A nanobody at this site faces a mixed chemical problem. Its target, a BppU N-terminal domain-containing protein (possibly just one domain of it), presents strand backbone that needs hydrogen-bond partners, nonpolar side chains that favor burial, and an acidic loop. Nothing here has been tested in the laboratory: all structures and effects on binding are a model's predictions.

Target sequence: MATDKIRLVQGDTAPQLQLSLTDQRTRRPLDLSAPGTTARLLFREVGADIVKATMPCFAIAGYVDPETGDVDYRPPYDVAGRGGRLAMDWSADALDTAGEFEGEVEVTFPDGRIQTAFAILKFQVREQF

Starting nanobody: QVQLVESGGGLVQAGGSLRLSCAASGYTFRLSAIGWFRQAPGKEREGVAAMNLRRGSTLYADSVKGRFTISRDKGKNTVYLQMDSLKPEDTATYYCAAYTIISPDISLFHWGQGTQVTVSS

Here is the predicted structure of the unmutated complex.
Amino acid sequence: MATDKIRLVQGDTAPQLQLSLTDQRTRRPLDLSAPGTTARLLFREVGADIVKATMPCFAIAGYVDPETGDVDYRPPYDVAGRGGRLAMDWSADALDTAGEFEGEVEVTFPDGRIQTAFAILKFQVREQF
Amino acid sequence: QVQLVESGGGLVQAGGSLRLSCAASGYTFRLSAIGWFRQAPGKEREGVAAMNLRRGSTLYADSVKGRFTISRDKGKNTVYLQMDSLKPEDTATYYCAAYTIISPDISLFHWGQGTQVTVSS
């Protein structure tokens, strides 16, 4: 129910963030494979009015089953984005300040519709020693 | 933080063997899978082998089945890739990579700096 907080270190090379998006109506993976589909993560400090960083997300193939840990490339995970899978690499300016942050994923479809992922991602960036 | 350190790369003749090692350290509590990717110059990165750290099941790319074996030390966070019957086409930088599951919809993907494998004719 509660989303675990993603813990990162200020100034570090952070691991790639990977996300699985679900279509809320069908409860199936959100198909992101249509040409022209884009996505981005809007990253801000908790309580701030402004977005600190906007980072592109890109479609990926492959899935790691959270229950079993198995790696899966069978449909729909055989085609980038078809299984709702996105990856994001951190920009240097996103993690230059320690604090509590939140992220929101925004998808833009080829027809221009924008869909915001339902859950807010939560991050804790601790000071580097 | 998870740190992945590869070792065991080098130069080998076609038909030969190498064994790559990957040591995982740091906050490894939530690692669910670990595996190997490779990238040759001018080519896209491709998955080679992966192991489920909880159940021990394995997955191999078709191009390496029967020649490569992924394994691990019991009770340790060290994973190996035994590469037999090496071909010049296996020449690449090999990266150890691992997944941390944060929630059903969120994971972190970690990778090391890579180790070079060169297979000569």

Residues are numbered sequentially along each chain, not by an antibody scheme. In the starting model, the binder's CDR3 runs alongside a target strand, with Asp105, Ser107 and Phe109 pairing backbone to backbone with target Ser20, Gln18 and Gln16. CDR2 meets the target around Thr68, Gly69 and Asp70. Each step makes changes to the incumbent, the best design so far, and is judged against it.

The way I see it, L108N+H110R is a large predicted loss for binding. In the incumbent's CDR3, Leu108 nestles against target Ile6, Pro15 and Leu17, while His110 rests on Pro15. The variant cannot be placed reliably on the target, so its contacts are unknown. An amide and a charged group are plausibly poor partners for this nonpolar surface, though their effects cannot be separated.

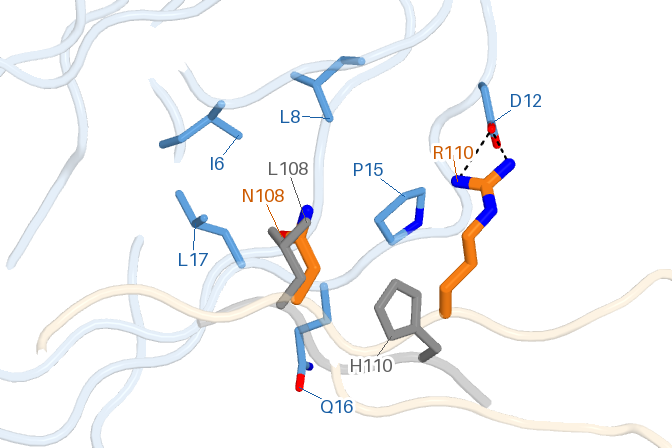
L108N+H110R near target Ile6, Pro15 and Leu17, with old side chains gray, new ones orange and target residues blue. These views use one predicted model apiece and draw its polar contacts as dashes; the discussion ignores those that don't recur across predictions.

For L108V+F109L, the computed call is no real difference. The shorter Val108 still reaches target Pro15 but not Ile6 or Leu17. Leu109 keeps the backbone bond to target Gln16 and the packing on Gln18, giving up only the packing on Gln16. Smaller side chains seem acceptable here when they stay hydrophobic. A tie leaves the incumbent in place.

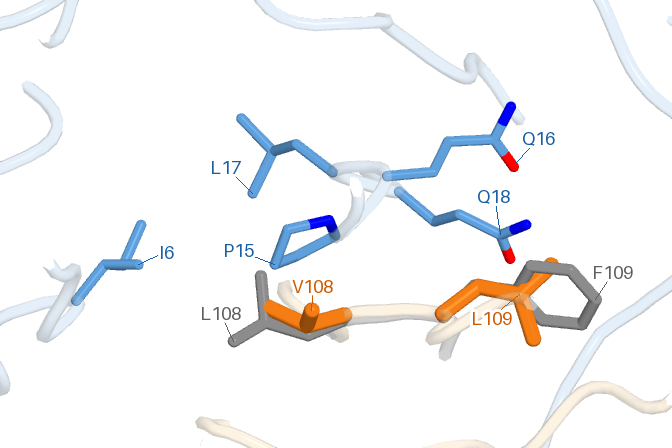
L108V+F109L beside target Ile6 and Pro15 through Gln18.

Relative to the incumbent, N52H+R55K makes a poorer predicted binder. In CDR2, His52 keeps asparagine's hydrogen bond to the target Thr68 backbone but loses the one to Asp70. Lys55 preserves arginine's salt bridge to Asp70 without its packing on Thr68. Binder Ser57 also lets go of Asp70, and Leu59 of target Val71. Conserving charge is apparently not enough when the surrounding fit shifts, even though binder Tyr99 gains a hydrogen bond to target Gln18.

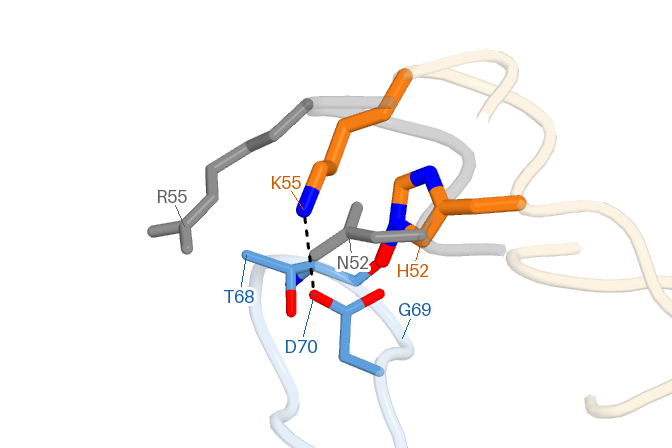
N52H+R55K beside target Thr68, Gly69 and Asp70.

Against the target, S32D+F109R is predicted to perform on par with the incumbent. Position 32 in CDR1 only grazes target Gly69, as either serine or aspartate. Arg109 retains the backbone bond and the packing on target Gln16 and Gln18, and adds a hydrogen bond to Gln16. Its long chain and polar tip may suit these glutamines about as well as a ring does. Neither change is kept.

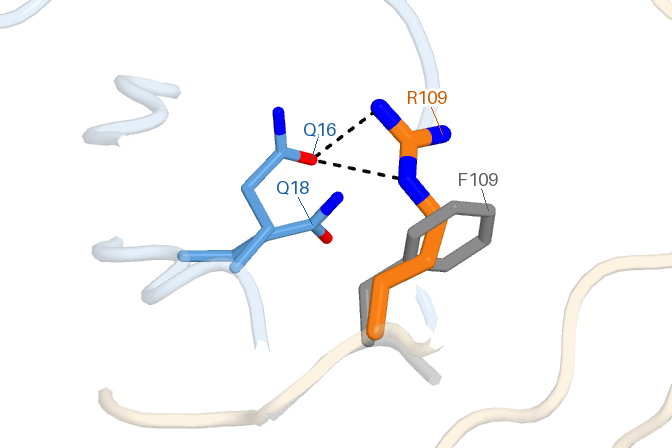
F109R with target Gln16 and Gln18.

The model classes R54L+Y99G as affinity-reducing. Arg54 in CDR2 merely brushes the target's Pro66 to Thr68 stretch, and leucine makes no lasting contact. In CDR3, glycine removes the Tyr99 ring that lay against target Val64, and binder Arg55 also loses its salt bridge to target Asp70. The missing ring is a reasonable suspect, although removing a positive charge near an acidic loop could contribute.

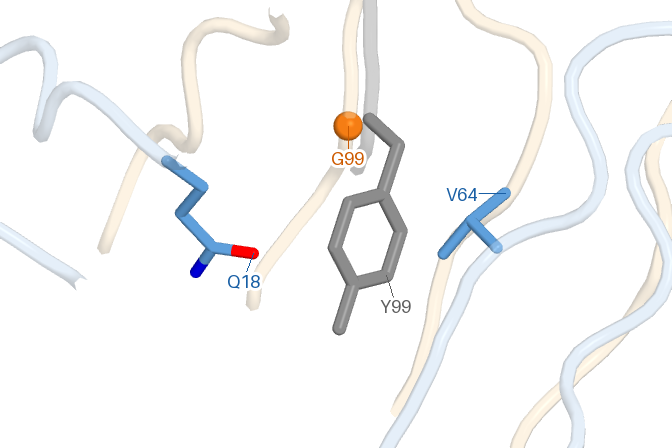
Y99G near target Gln18 and Val64.

With I106Y+L108S, the binder is expected to bind far less tightly. Ile106 ordinarily sits against target Ile6, Leu19 and Leu121, continuing the hydrophobic patch that Leu108 covers. No dependable pose emerges for the variant. Tyrosine may be too bulky for the first position, and serine too small and polar for the second.

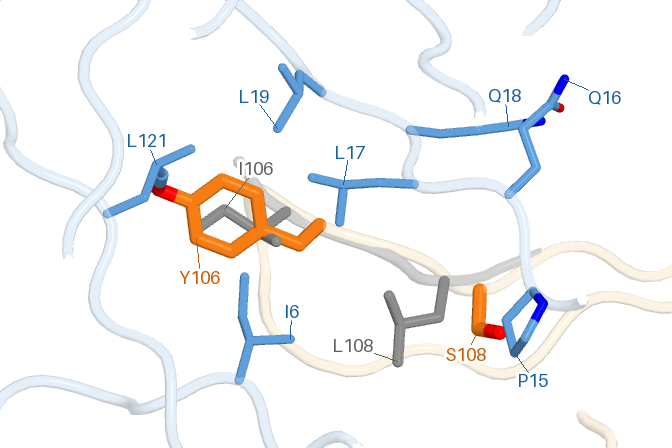
I106Y+L108S among target Ile6, Pro15, Leu17, Leu19 and Leu121.

As I read the prediction, I101S+S107A is a loss for binding. Ala107 keeps the backbone bond to target Gln18, which needs no hydroxyl. Ser101, however, scarcely reaches the target Pro66 ring that isoleucine lay against, and binder Pro104 loses its contact with that ring too. This points to reduced cover of Pro66 as the likelier cause.

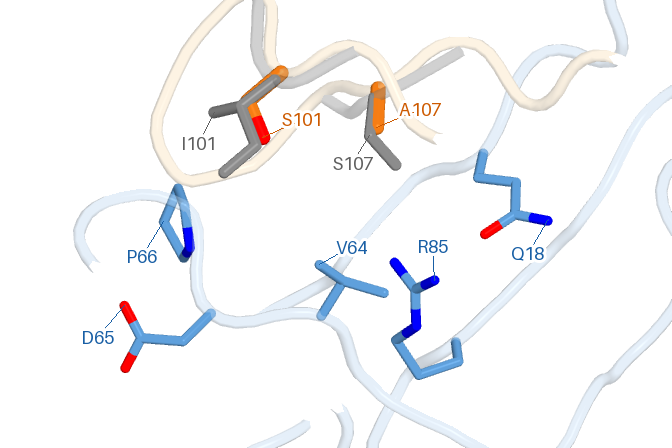
I101S+S107A near target Gln18, Val64 and Pro66.

On S107Y+F109Y, the computed call is much worse. Both positions pair with the target strand in the incumbent, at Gln18 and Gln16, but the variant has no trustworthy placement. Position 109 has already tolerated leucine and arginine, so I suspect crowding by the large ring at 107. The added hydroxyl at 109 cannot be ruled out.

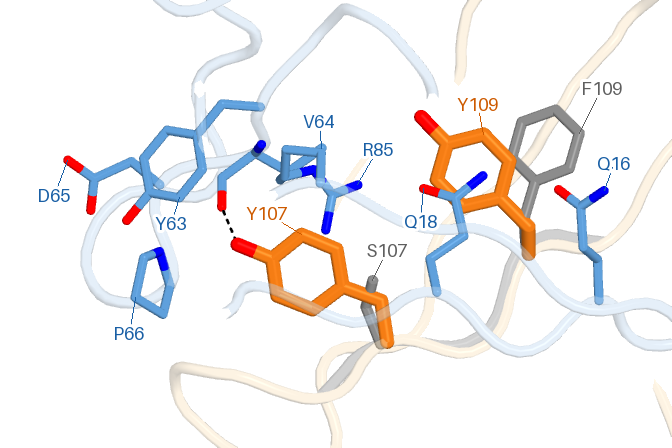
S107Y+F109Y near target Gln16, Gln18, Val64 and Pro66.

Compared with the incumbent, A33N+P104D gives a better predicted binder. In CDR1, Asn33 packs against target Gly69, which alanine only skimmed, while Asp104 in CDR3 keeps proline's contact with target Pro66. Binder Tyr99 gains a hydrogen bond to the Gly69 backbone, and Asp105 and Phe109 gain packing on target Ser20 and Val64. Meanwhile, binder Asn52 and Arg55 lose their bonds to target Asp70, so those appear dispensable in this arrangement. The benefit may come from the loops settling differently, and both changes carry forward.

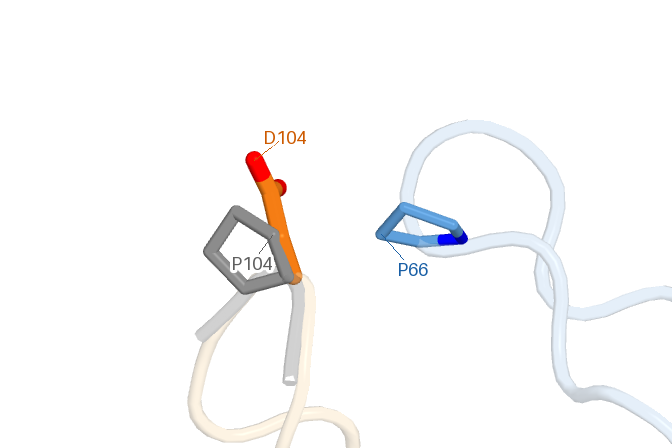
P104D beside target Pro66.

In the model, the R30D+L31F variant outperforms the incumbent against the target. Neither CDR1 position makes sustained contact before or after, so direct contacts do not explain the result. Nearby, binder Asn33 gains a hydrogen bond to the target Thr68 backbone, which hints at an indirect effect on loop shape. This variant becomes the incumbent.

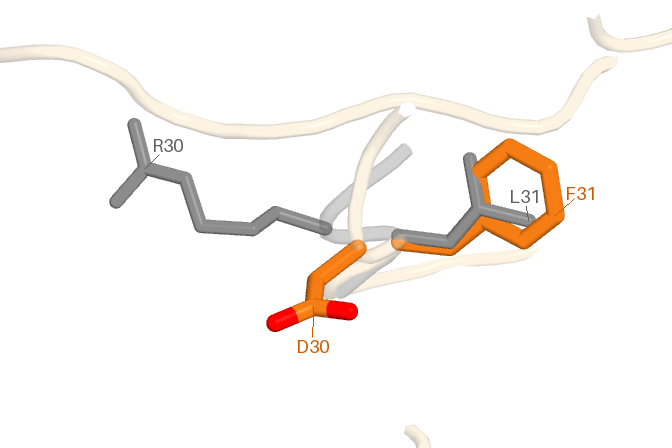
R30D+L31F, with no target residue close enough to be drawn.

I106G+L108D falls in the strongly affinity-reducing class by prediction. Glycine removes the side chain that met target Ile6, Leu19 and Leu121, and aspartate puts a charge where leucine met Ile6, Pro15 and Leu17. The model cannot settle on a complex. Losing hydrophobic burial while asking a carboxylate to shed its water is a likely explanation.

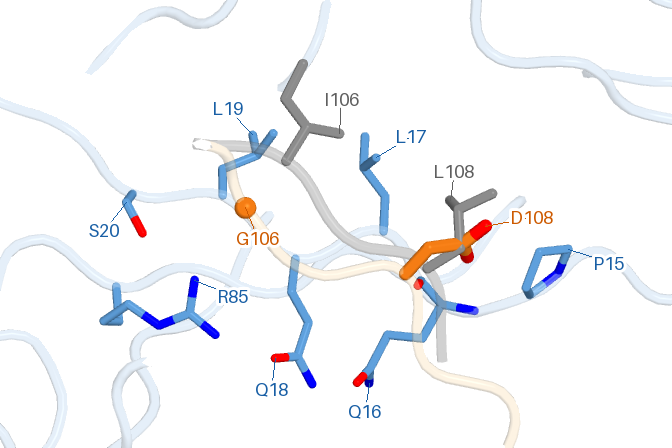
I106G+L108D laid onto the earlier design's pose, near target Pro15, Leu17 and Leu19.

With N52D+Y99R, expect much weaker binding. The incumbent's Asn52 bonds to the target Thr68 backbone, whereas Asp52 hardly touches that residue. Aspartate lacks the amide's hydrogen-bond donor and brings negative charge toward an acidic loop. Arg99 holds no stable contact, giving up tyrosine's packing on target Gly69 and Val71 and its bond to the Gly69 backbone. Either loss could account for the result.

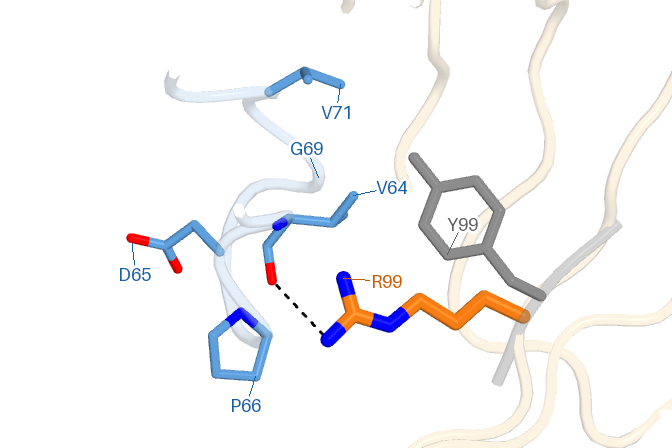
Y99R near target Val64, Pro66, Gly69 and Val71.

To my eye, I101P+L108K is a heavy predicted loss for binding. Ile101 had covered target Pro66 and Leu108 the hydrophobic patch, and the variant yields no credible pose. Proline may distort CDR3, while lysine brings charge to a nonpolar surface. Every variant with a polar or charged residue at 108 has fared this way, though always alongside another change.

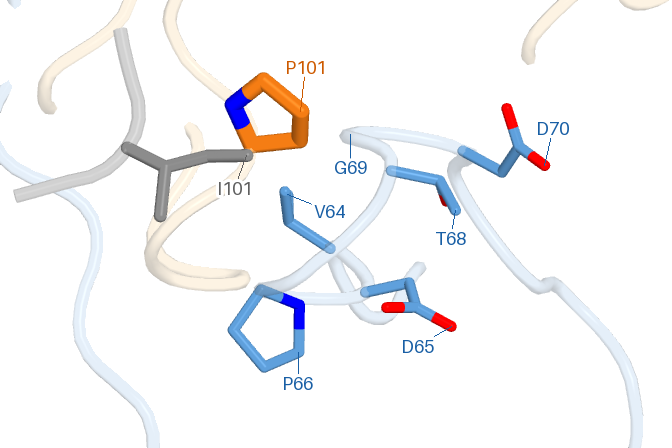
I101P laid onto the earlier design's pose, near target Val64, Pro66 and Gly69.

For T100S+F109W, the model's call is better. Position 100 in CDR3 stays clear of the target with either residue. Trp109 retains the backbone bond to target Gln16 and the packing on Gln18 and Val64, and adds a hydrogen bond to Gln18. An indole offers both a broad face and a donor, which probably outweighs the packing lost between binder Gln1 and target Asp12, and binder Tyr99 and target Val71. Tryptophan's share is not isolated, and both changes are kept.

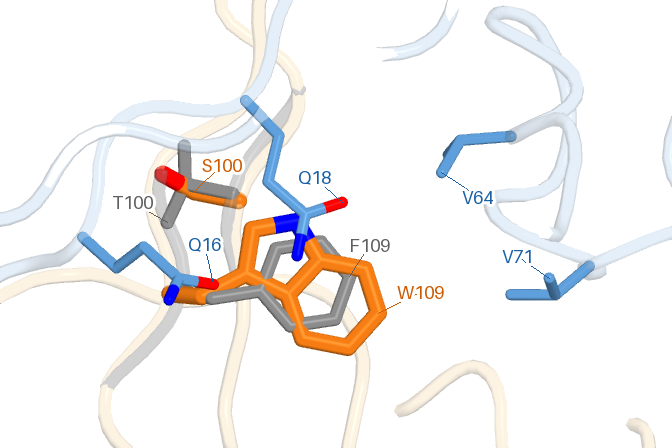
T100S+F109W near target Gln16, Gln18, Val64 and Val71.

Relative to the incumbent, I101R+D104F makes a far poorer binder in the model. Arg101 still lies on target Pro66 and even bonds to its backbone, but drops isoleucine's contact with Gly69. Phe104 touches Pro66 as aspartate did. Elsewhere, binder Asn33 loses its bond to target Thr68, framework Phe37 leaves target Val71, and Tyr99 shifts its packing from target Gly69 to Val64. The larger side chains may unseat the target loop, at a cost that the new hydrogen bond does not repay.

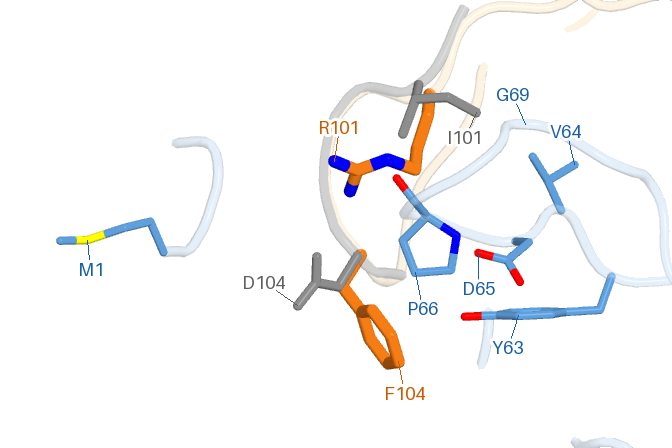
I101R+D104F near target Val64, Pro66 and Gly69.

The best design overall is therefore R30D+L31F+A33N+T100S+P104D+F109W. It has a confidently modelled interface and is predicted to bind far better than the starting nanobody.

Final nanobody: QVQLVESGGGLVQAGGSLRLSCAASGYTFDFSNIGWFRQAPGKEREGVAAMNLRRGSTLYADSVKGRFTISRDKGKNTVYLQMDSLKPEDTATYYCAAYSIISDDISLWHWGQGTQVTVSS

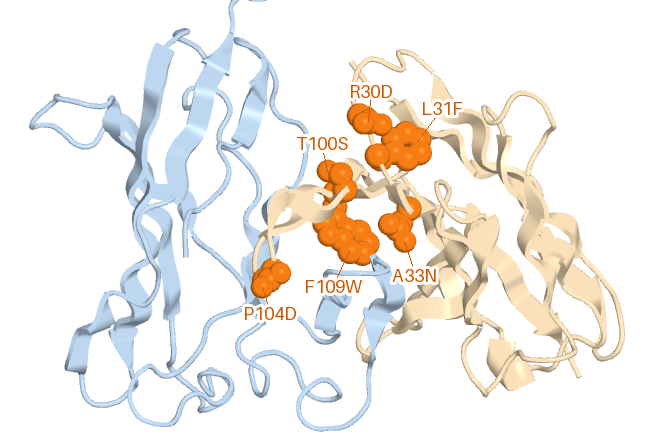
The final complex, with the target pale blue, the binder pale orange and side chains that differ from the start as orange spheres.

The predictions favor a binder whose CDR3 pairs with the target strand through the backbones of positions 105, 107 and 109. Between them, Ile106 and Leu108 supply aliphatic side chains for target Ile6, Pro15, Leu17, Leu19 and Leu121. Position 107 seems best kept small. Position 109 accepts varied chemistry, with tryptophan in the best design combining packing and hydrogen bonding at target Gln18.

At the target's Pro66 to Gly69 loop, the predictions favor isoleucine at binder position 101, tyrosine at 99 and aspartate at 104, with asparagines at 33 and 52 bonding to the Thr68 backbone. A salt bridge to target Asp70 appears optional. They disfavor polar or charged residues at 108, glycine or tyrosine at 106, and replacements at 52, 99 or 101 that loosen the fit to this loop. Since all changes came in pairs, each preference for a single position remains an inference.